Biochemist: The target is a DUF5776 domain-containing protein from an unclassified Bacillus, possibly just one domain of it.

Target sequence: MPGSWINPQNNTSAKTPSTFLIRVKATELWYYNNSDWNAREGTAKKGDVFTVVDTLTVNGSKMYELKSGAYITANPKYVEIV

Starting antibody Fv: VH: QVQLQESGPGLVKPSETLSLTCTVSGGSISSDDYSWGWIRQPPGKGLEWIGSIFYSGTTYYNPSLKSRVTISVDTSKNQFSLKMNSMTAADTAVYYCARERGDGNVAAGSLEGRYVDYWGQGTLVTVSS VL: QSALTQPPSVSGAPGQRVAISCTGSSAYLSDDTFVHWYQQLPRTAPKLLIYGDDKRPSGVPDRFSGSQSGTSASLVITGLQPEDEADYFCQSVSDDLKASVFGTGTKVTVL

Predicted complex (target, then binder):
């Protein structure tokens, strides 16, 4: 019964994802200054490595939050976990 | 609504240089979202990518054609161009200019994931003496 | 530029389902690449039909669908119509080879 029900938002916030590294696979890939696909800030180049601190879903597509405070696509065609 | 219009000669003599221009209207050639391509199709045959250019001047060429192809961009005229040296009868084809794009993640200077979202109507170039 | 191979022709009666394969090397067809499809009606320029493996641009009927698995991609036409008689080309980009390539093309005939 629902006496132990946890709000999905609260359940998500109680889960702490571990940090990990990604490497850029694309030749030149946009990164963003917030969790918004229109907020392009600059570009990363193939081989660049970043520390991921969180994973978000923004308008149906996954986005990585980086330790620097920037955001980048989580699409495995453009970045890889190392 | 973007439109692409090829212009240039329809007849080129063997060994001469083809020069085509694509005029972009209804949109800016200076865009971080788009690249600009040349594609050809010999009569009754398939499509062959010639090369692509970004408004920055970054350019990629089909390796089989690279030695005789130059693609350039003129942002002040909203145009991009194709020059192809040493034309032969095998180069007779319809030449298309094209606007190319990706899914918004790949920045200017990378072809990765790009597709043609708009084609010019094409211009027939015949190589004949 | 025959790095992507398609059957030369496929045919079907109106209302039937046809499928067009696109196969090639892992440089152009892999989990790291996208396949795009173009329709070319007789004596016209090609037009975008499917992009990003499986996405339809606005105005393309939902009887057209695409997919990619491994080193193979497929375009499927269901409910085949007379106006679907055309040439169809797959296309992909290899970032490693710095090249775009079109498939060999498939003529769809409606019987």
């Amino acid at each position: 019964m629902p006496g132990s029900w946890i709000n999905p938002q609260n359940n998500t916030s109680a889960k702490t994802p571990s940090t990990f590294l990604i490497r850029v696979k694309a030749t030149e890939l946009w990164y963003y200054n917030n969790s918004d696909w229109n907020a392009r800030e600059g570009t990363a180049k193939k081989g660049d490595v970043f520390t991921v601190v969180d994973t978000l879903t923004v308008n149906g597509s996954k986005m990585y939050e980086l330790k620097s405070g920037a955001y980048i696509t989580a699409n495995p065609k453009y970045v890889e976990i190392v | 609504q973007v439109q692409l219009q090829e212009s240039g000669p329809g007849l080129v003599k063997p060994s001469e240089t083809l020069s085509l221009t694509c005029t972009v209207s209804g949109g800016s050639i200076s865009s971080d979202d788009y690249s600009w391509g040349w594609i050809r199709q010999p009569p009754g045959k398939g499509l062959e990518w010639i090369g692509s250019i970004f408004y920055s001047g970054t350019t990629y060429y089909n390796p089989s054609l690279k030695s005789r192809v130059t693609i350039s961009v003129d942002t002040s005229k909203n145009q991009f161009s194709l020059k192809m040296n040493s034309m032969t009868a095998a180069d007779t084809a319809v030449y298309y200019c094209a606007r190319e794009r990706g899914d918004g993640n790949v920045a200017a200077g990378s072809l990765e994931g790009r597709y043609v979202d708009y084609w010019g109507q094409g211009t027939l170039v015949t190589v004949s003496s | 530029q025959s790095a992507l191979t398609q059957p030369p022709s496929v045919s079907g009666a109106p209302g039937q389902r046809v499928a067009i394969s696109c196969t090639g090397s892992s440089a152009y067809l892999s989990d790291d690449t996208f396949v795009h499809w173009y329709q070319q009606l007789p004596r016209t320029a090609p037009k975008l039909l499917i992009y990003g493996d499986d996405k339809r641009p606005s105005g393309v009927p939902d009887r057209f669908s695409g997919s990619q698995s491994g080193t193979s991609a497929s375009l499927v036409i269901t409910g085949l119509q007379p106006e679907d008689e055309a040439d169809y080309f797959c296309q992909s980009v290899s970032d490693d080879l710095k090249a775009s390539v079109f498939g060999t093309g498939t003529k769809v005939t409606v019987l």

Where is the site?

Structural biologist: It spans strand residues, including E28, W30 and Y32, and loop residues, including K25, T27, R40, K46, K77 and Y78. Antibody residues are marked HC (heavy chain) or LC (light chain), with each chain numbered sequentially. All structures and changes in binding here are computed, not measured.

Biochemist: What does round one do, with HC G113N + LC D53W?

Structural biologist: Predicted affinity decreases relative to the parent, the best design so far. HC G113 has no steady contact, but LC D53 in CDR-L2 forms a salt bridge with target K77, which tryptophan cannot replace. The variant has no reliable pose, so explanations are inferences from the parent.

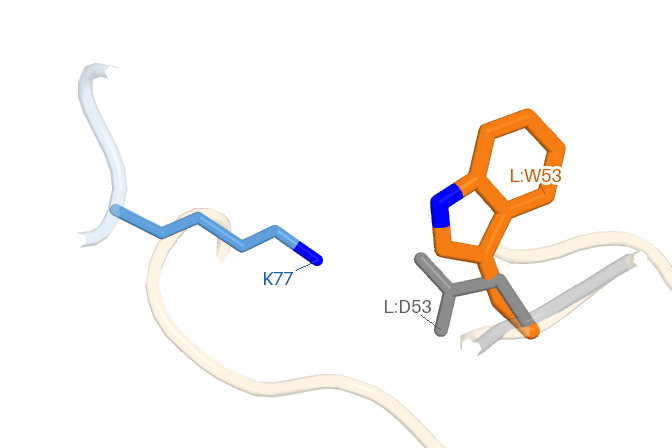
LC D53W near target K77, overlaid on the parent's pose, with old side chains gray, new ones orange and target residues blue. Throughout, dashed lines are the polar contacts of just the one model drawn; the text goes by what most predictions agree on, which may be fewer bonds.

Biochemist: And HC D33L + LC D32L?

Structural biologist: That is predicted to bind worse. These CDR-H1 and CDR-L1 aspartates pair with target R40 and K25, respectively. Leucine offers neither charge nor hydrogen bonds, though its placement is uncertain.

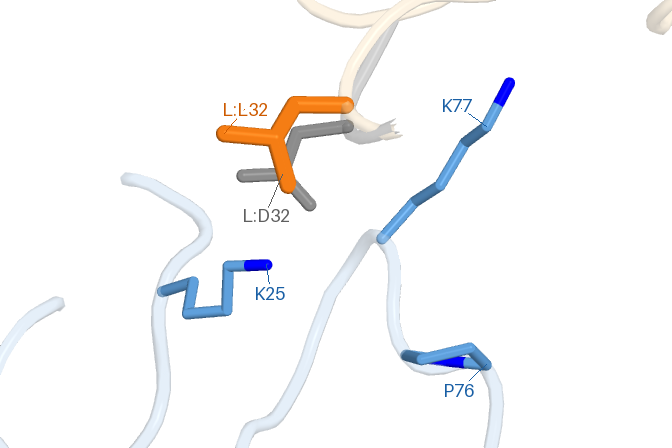
LC D32L with target K25, P76 and K77.

Biochemist: Next, HC A107S + HC G109V + LC T33W?

Structural biologist: Predicted affinity decreases. In CDR-H3, HC A107 pairs backbones with target E28 and rests against E28 and W30, while HC G109 grazes T27. LC T33's backbone bonds to target K77. Added bulk might disturb these, but no dependable pose emerges.

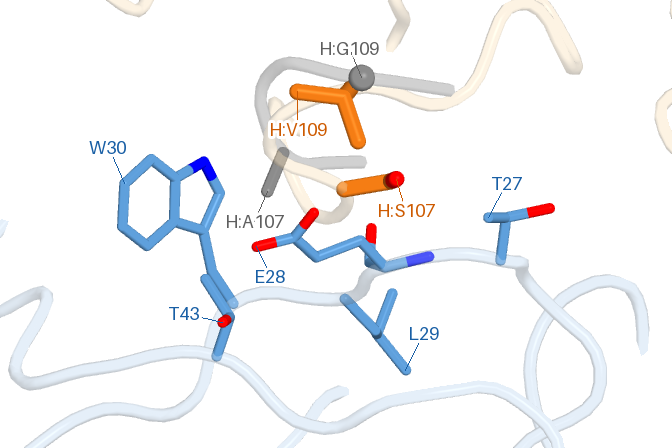
HC A107S + HC G109V overlaid on the parent's pose, near target T27, E28 and W30.

Biochemist: What about HC D33F + HC D103S?

Structural biologist: The pair is predicted to bind worse, without a settled pose. Phenylalanine cannot keep the salt bridge to target R40, and serine may be too short to reproduce HC D103's hydrogen bond and packing with target Y78.

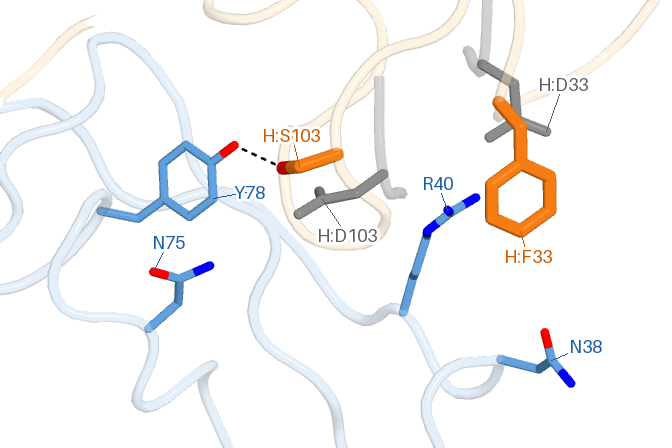
HC D33F + HC D103S with target R40 and Y78.

Biochemist: HC S110L + LC K98D?

Structural biologist: Predicted affinity decreases, and the pose is unresolved. HC S110 only brushes target T27 and E28. LC K98 in CDR-L3 hydrogen-bonds to T27, which a shorter, oppositely charged aspartate might not manage.

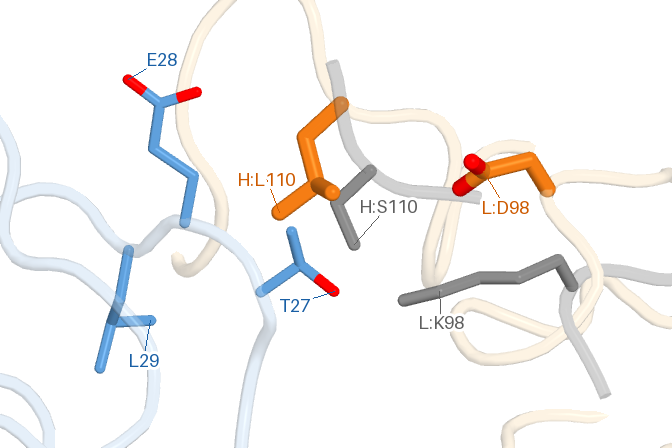
HC S110L + LC K98D with target T27, E28 and L29.

Biochemist: How does HC V106A + LC F34V fare?

Structural biologist: It is predicted to bind worse. Both original residues lie against target Y78, and LC F34 also meets K77. Smaller side chains probably leave that surface less covered, although the variant cannot be placed reliably.

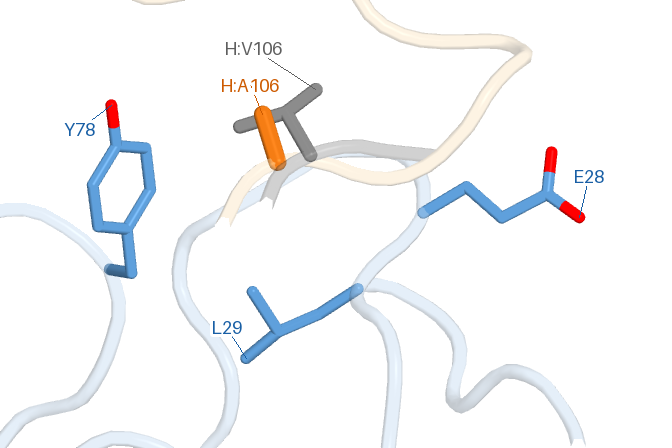
HC V106A with target E28, L29 and Y78.

Biochemist: And HC D103M + LC K98R?

Structural biologist: Predicted affinity decreases, with no trustworthy pose. Methionine gives up the carboxylate that bonds to target Y78. Arginine keeps the positive charge but may meet target T27 differently.

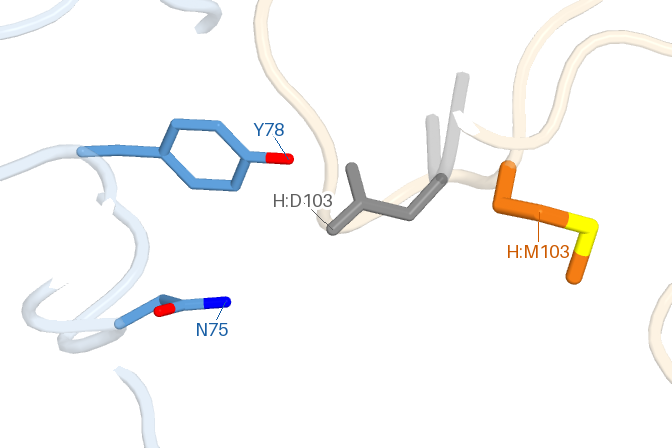
HC D103M with target N75 and Y78.

Biochemist: What happens with HC S110R + HC E112L?

Structural biologist: This variant is predicted to bind worse. HC S110 skims target T27 and E28, and HC E112 sits against A26. The CDR-H3 loop becomes more positive, perhaps unhelpfully near target lysines, but the pose is uncertain.

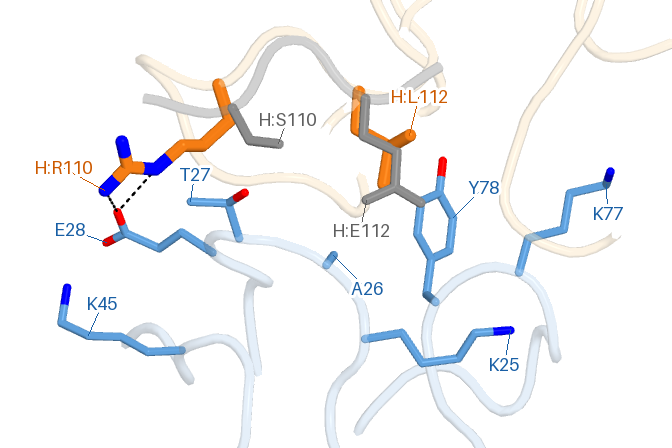
HC S110R + HC E112L with target K25, A26, T27 and E28.

Biochemist: Then HC D32L + HC A107N + LC D53Y?

Structural biologist: Predicted affinity decreases. HC D32 and HC A107 both touch target W30, and asparagine could crowd the neighbouring backbone pairing with E28. Tyrosine forfeits the salt bridge to target K77. No firm pose separates these possibilities.

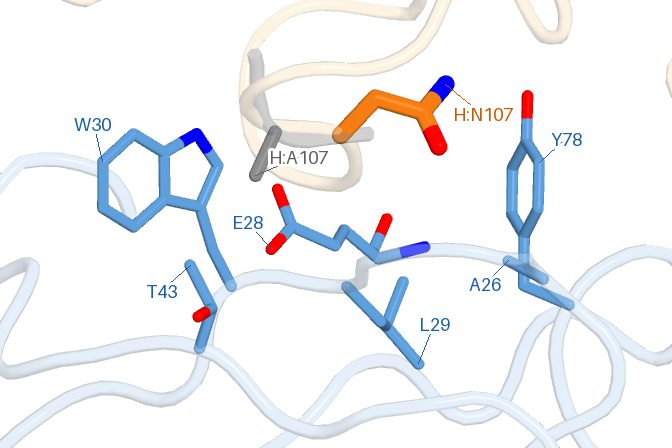
HC A107N with target E28, L29 and W30.

Biochemist: HC G104E + HC A107W + LC F34Q?

Structural biologist: It is predicted to bind worse and has no clear pose. Larger residues may obstruct the backbone bonds from HC G104 to target R40 and HC A107 to E28. Glutamine also removes the ring lying against target K77 and Y78.

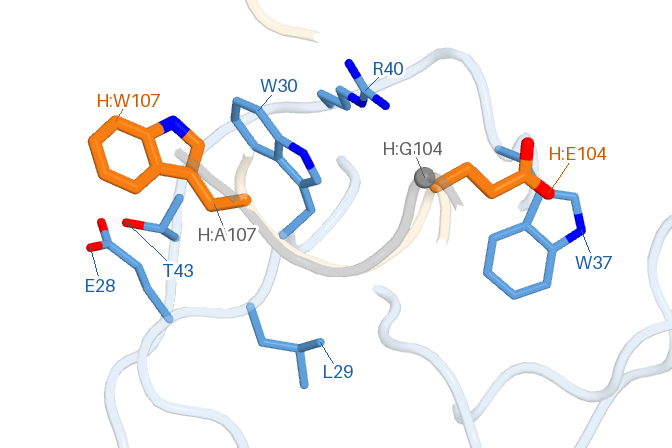
HC G104E + HC A107W with target E28, W30 and R40.

Biochemist: What about HC S110L + LC D95E?

Structural biologist: Predicted affinity increases, making this the new parent. Leucine packs against target T27 and E28, which serine only brushed. LC E95 loses the aspartate's bonds to target T27 and K46; LC D96 also releases K46, and HC D32 and HC A107 leave target W30. The added packing plausibly compensates, but HC S110L also appeared in the unfavorable round five, so its partner matters.

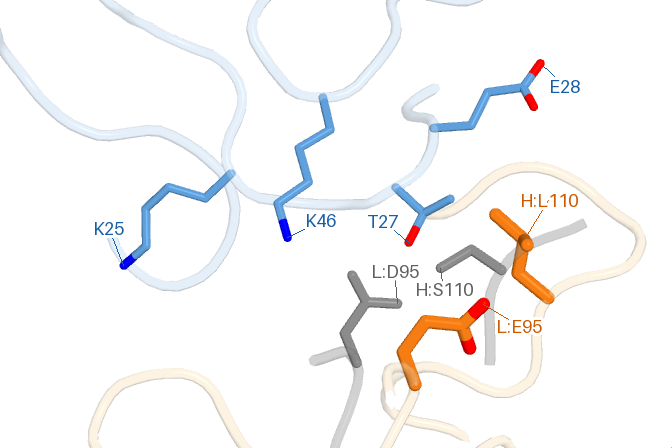
HC S110L + LC D95E with target T27, E28 and K46.

Biochemist: From there, LC F34Y + LC D53H?

Structural biologist: That is predicted to bind much worse, with no credible pose. Tyrosine adds a hydroxyl where phenylalanine meets target K77 and Y78, and histidine removes the negative charge paired with K77.

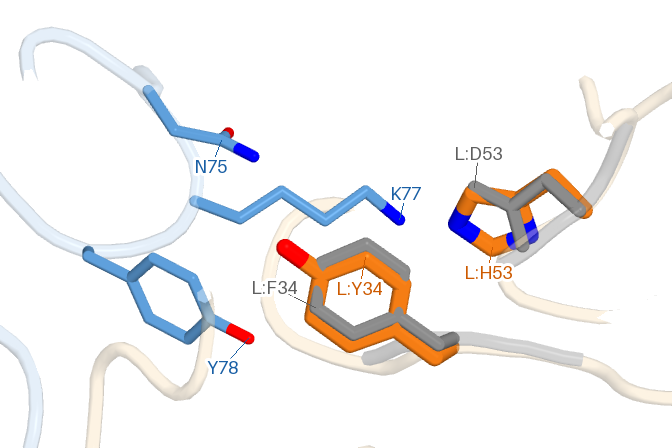
LC F34Y + LC D53H overlaid on the parent's pose, near target K77 and Y78.

Biochemist: And HC A108K + LC F34W?

Structural biologist: Predicted affinity decreases sharply. A long cation replaces an alanine that grazes target W30, and a larger ring must fit against K77 and Y78. Either could misfit; the pose is too uncertain to tell.

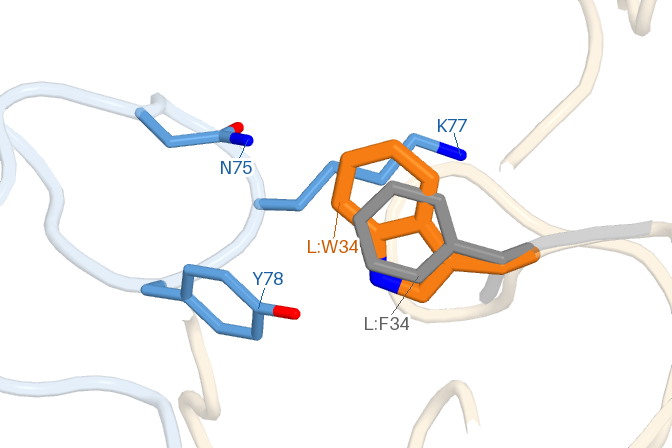
LC F34W overlaid on the parent's pose, near target N75, K77 and Y78.

Biochemist: HC G104I + LC T33D?

Structural biologist: It is predicted to bind far worse, without a convincing pose. In this parent, HC G104's backbone bonds to target Y32 and R40, and LC T33's to K77. As with glutamate earlier, isoleucine may prevent a shape or close approach that glycine allows.

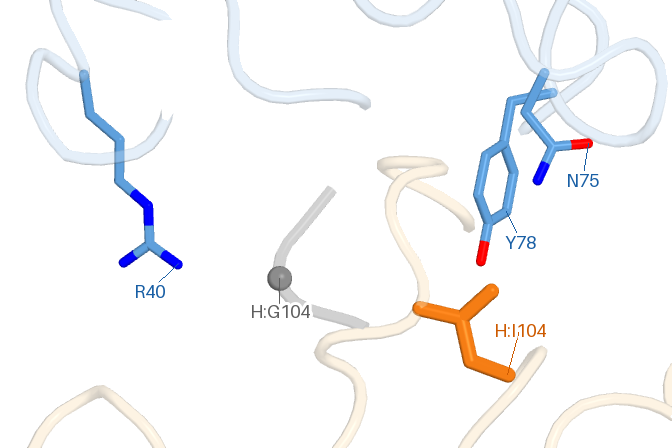
HC G104I overlaid on the parent's pose, near target R40, N75 and Y78.

Biochemist: What does HC N105M + LC S30D + LC D32S do?

Structural biologist: Predicted affinity increases greatly, and this becomes the parent. Methionine keeps the backbone pairing with target W30 and packing against T73 and Y78, trading a hydrogen bond to Y32 for contact with W37. A flexible, nonpolar side chain plausibly suits those aromatics.

LC position 30 still only grazes target K77. LC S32 gives up the K25 salt bridge, but LC D31 takes it over and adds a backbone bond, while framework LC Q68 bonds to K77. HC D33 releases target R40, and HC E112 leaves A26. No single substitution can be credited.

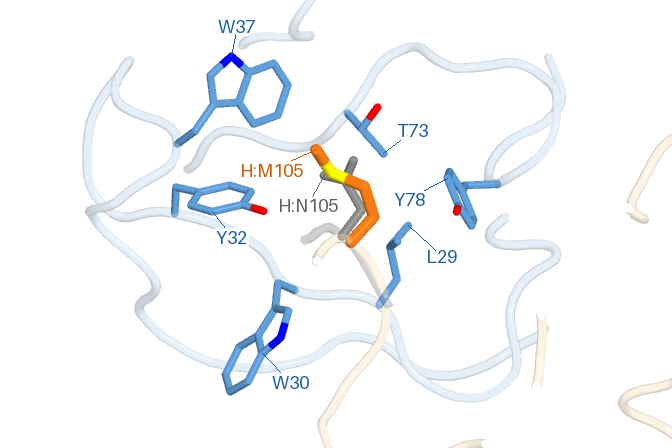
HC N105M with target W30, Y32, W37, T73 and Y78.

Biochemist: Next, HC E112Q + LC V93T?

Structural biologist: The pair is predicted to bind better and is carried forward. HC E112, hydrogen-bonded to target T27 in this parent, becomes a neutral glutamine resting against Y78. LC position 93 has no steady contact either way, and LC E95 loses a salt bridge to target K46 present in the parent. These contacts do not clearly explain the gain.

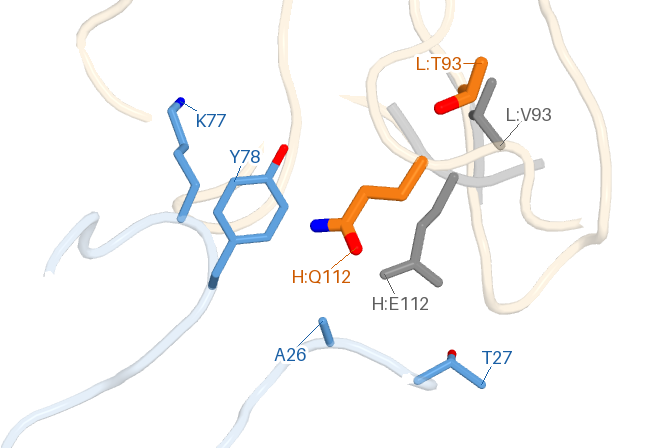
HC E112Q + LC V93T with target T27, K77 and Y78.

Biochemist: And LC D31Y + LC T33F?

Structural biologist: Predicted affinity decreases steeply. Tyrosine loses the salt bridge and backbone bond to target K25, only skimming K25 and K77. Phenylalanine retains the backbone bond to K77, so losing the aspartate is the likelier cause.

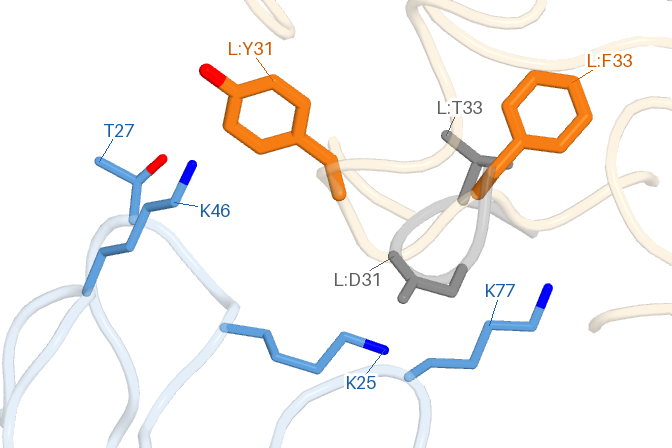
LC D31Y + LC T33F near target K25 and K77, with the parent overlaid on the new pose.

Biochemist: What about HC M105P + HC L110N + HC Q112E?

Structural biologist: It is predicted to bind much worse, and the pose shifts. Proline lacks a backbone NH, and position 105 loses its pairing with target W30 and its packing against W37 and Y78. HC N110 moves from target T27 and E28 to W37, S61 and T73, while HC E112 swaps Y78 for N75. HC D103 and HC G104 release target Y78 and R40. New contacts from HC V106 and HC A107 around target W30 apparently cannot compensate.

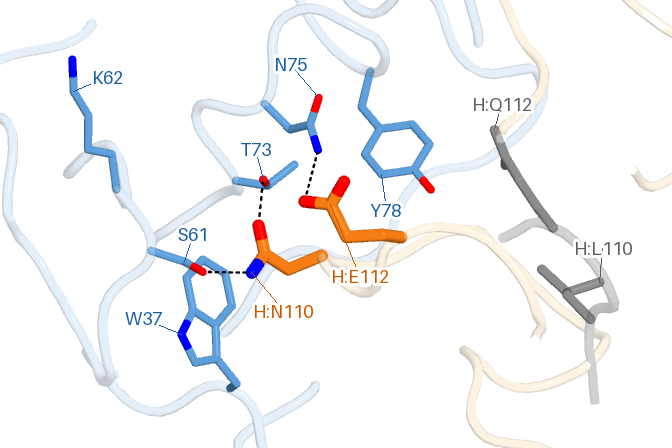
HC L110N + HC Q112E near target W37, S61, T73 and N75, with the parent overlaid on the new pose.

Biochemist: Which design comes out best?

Structural biologist: The one from round sixteen, carrying HC N105M + HC S110L + HC E112Q + LC S30D + LC D32S + LC V93T + LC D95E. It is predicted to bind far better than the start, with a confidently modelled interface.

Final sequence: VH: QVQLQESGPGLVKPSETLSLTCTVSGGSISSDDYSWGWIRQPPGKGLEWIGSIFYSGTTYYNPSLKSRVTISVDTSKNQFSLKMNSMTAADTAVYYCARERGDGMVAAGLLQGRYVDYWGQGTLVTVSS VL: QSALTQPPSVSGAPGQRVAISCTGSSAYLDDSTFVHWYQQLPRTAPKLLIYGDDKRPSGVPDRFSGSQSGTSASLVITGLQPEDEADYFCQSTSEDLKASVFGTGTKVTVL

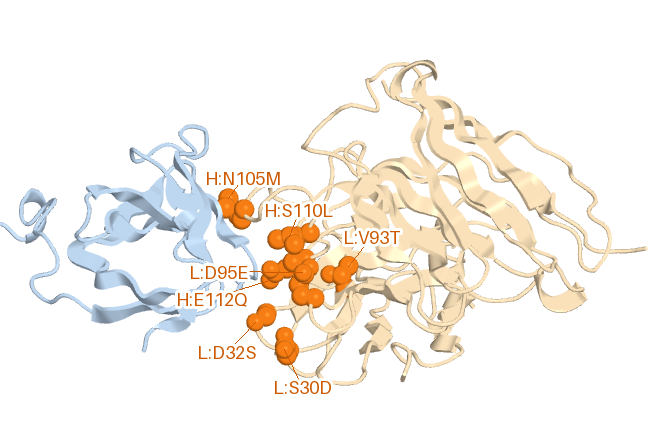
The final complex, with the target pale blue, the binder pale orange and side chains differing from the start as orange spheres.

Biochemist: So what does this target want?

Structural biologist: The predictions favor a CDR-H3 that pairs backbones with target E28 and W30, with glycine at HC 104, methionine at HC 105 reaching W37, alanine at HC 107 and leucine at HC 110 against T27 and E28. Target Y78 is surrounded by HC D103, M105, V106 and Q112 and by LC F34. Target K25 and K77 favor aspartates at LC 31 and 53, supported by hydrogen bonds from LC S32, Q68 and the T33 backbone. Salt bridges to target R40 and K46 appear dispensable in this design.

Substitutions always came in groups, so individual preferences remain inferences. Still, the predictions argue against removing those aspartates, enlarging HC 104 or 107, putting proline at HC 105, or replacing LC F34.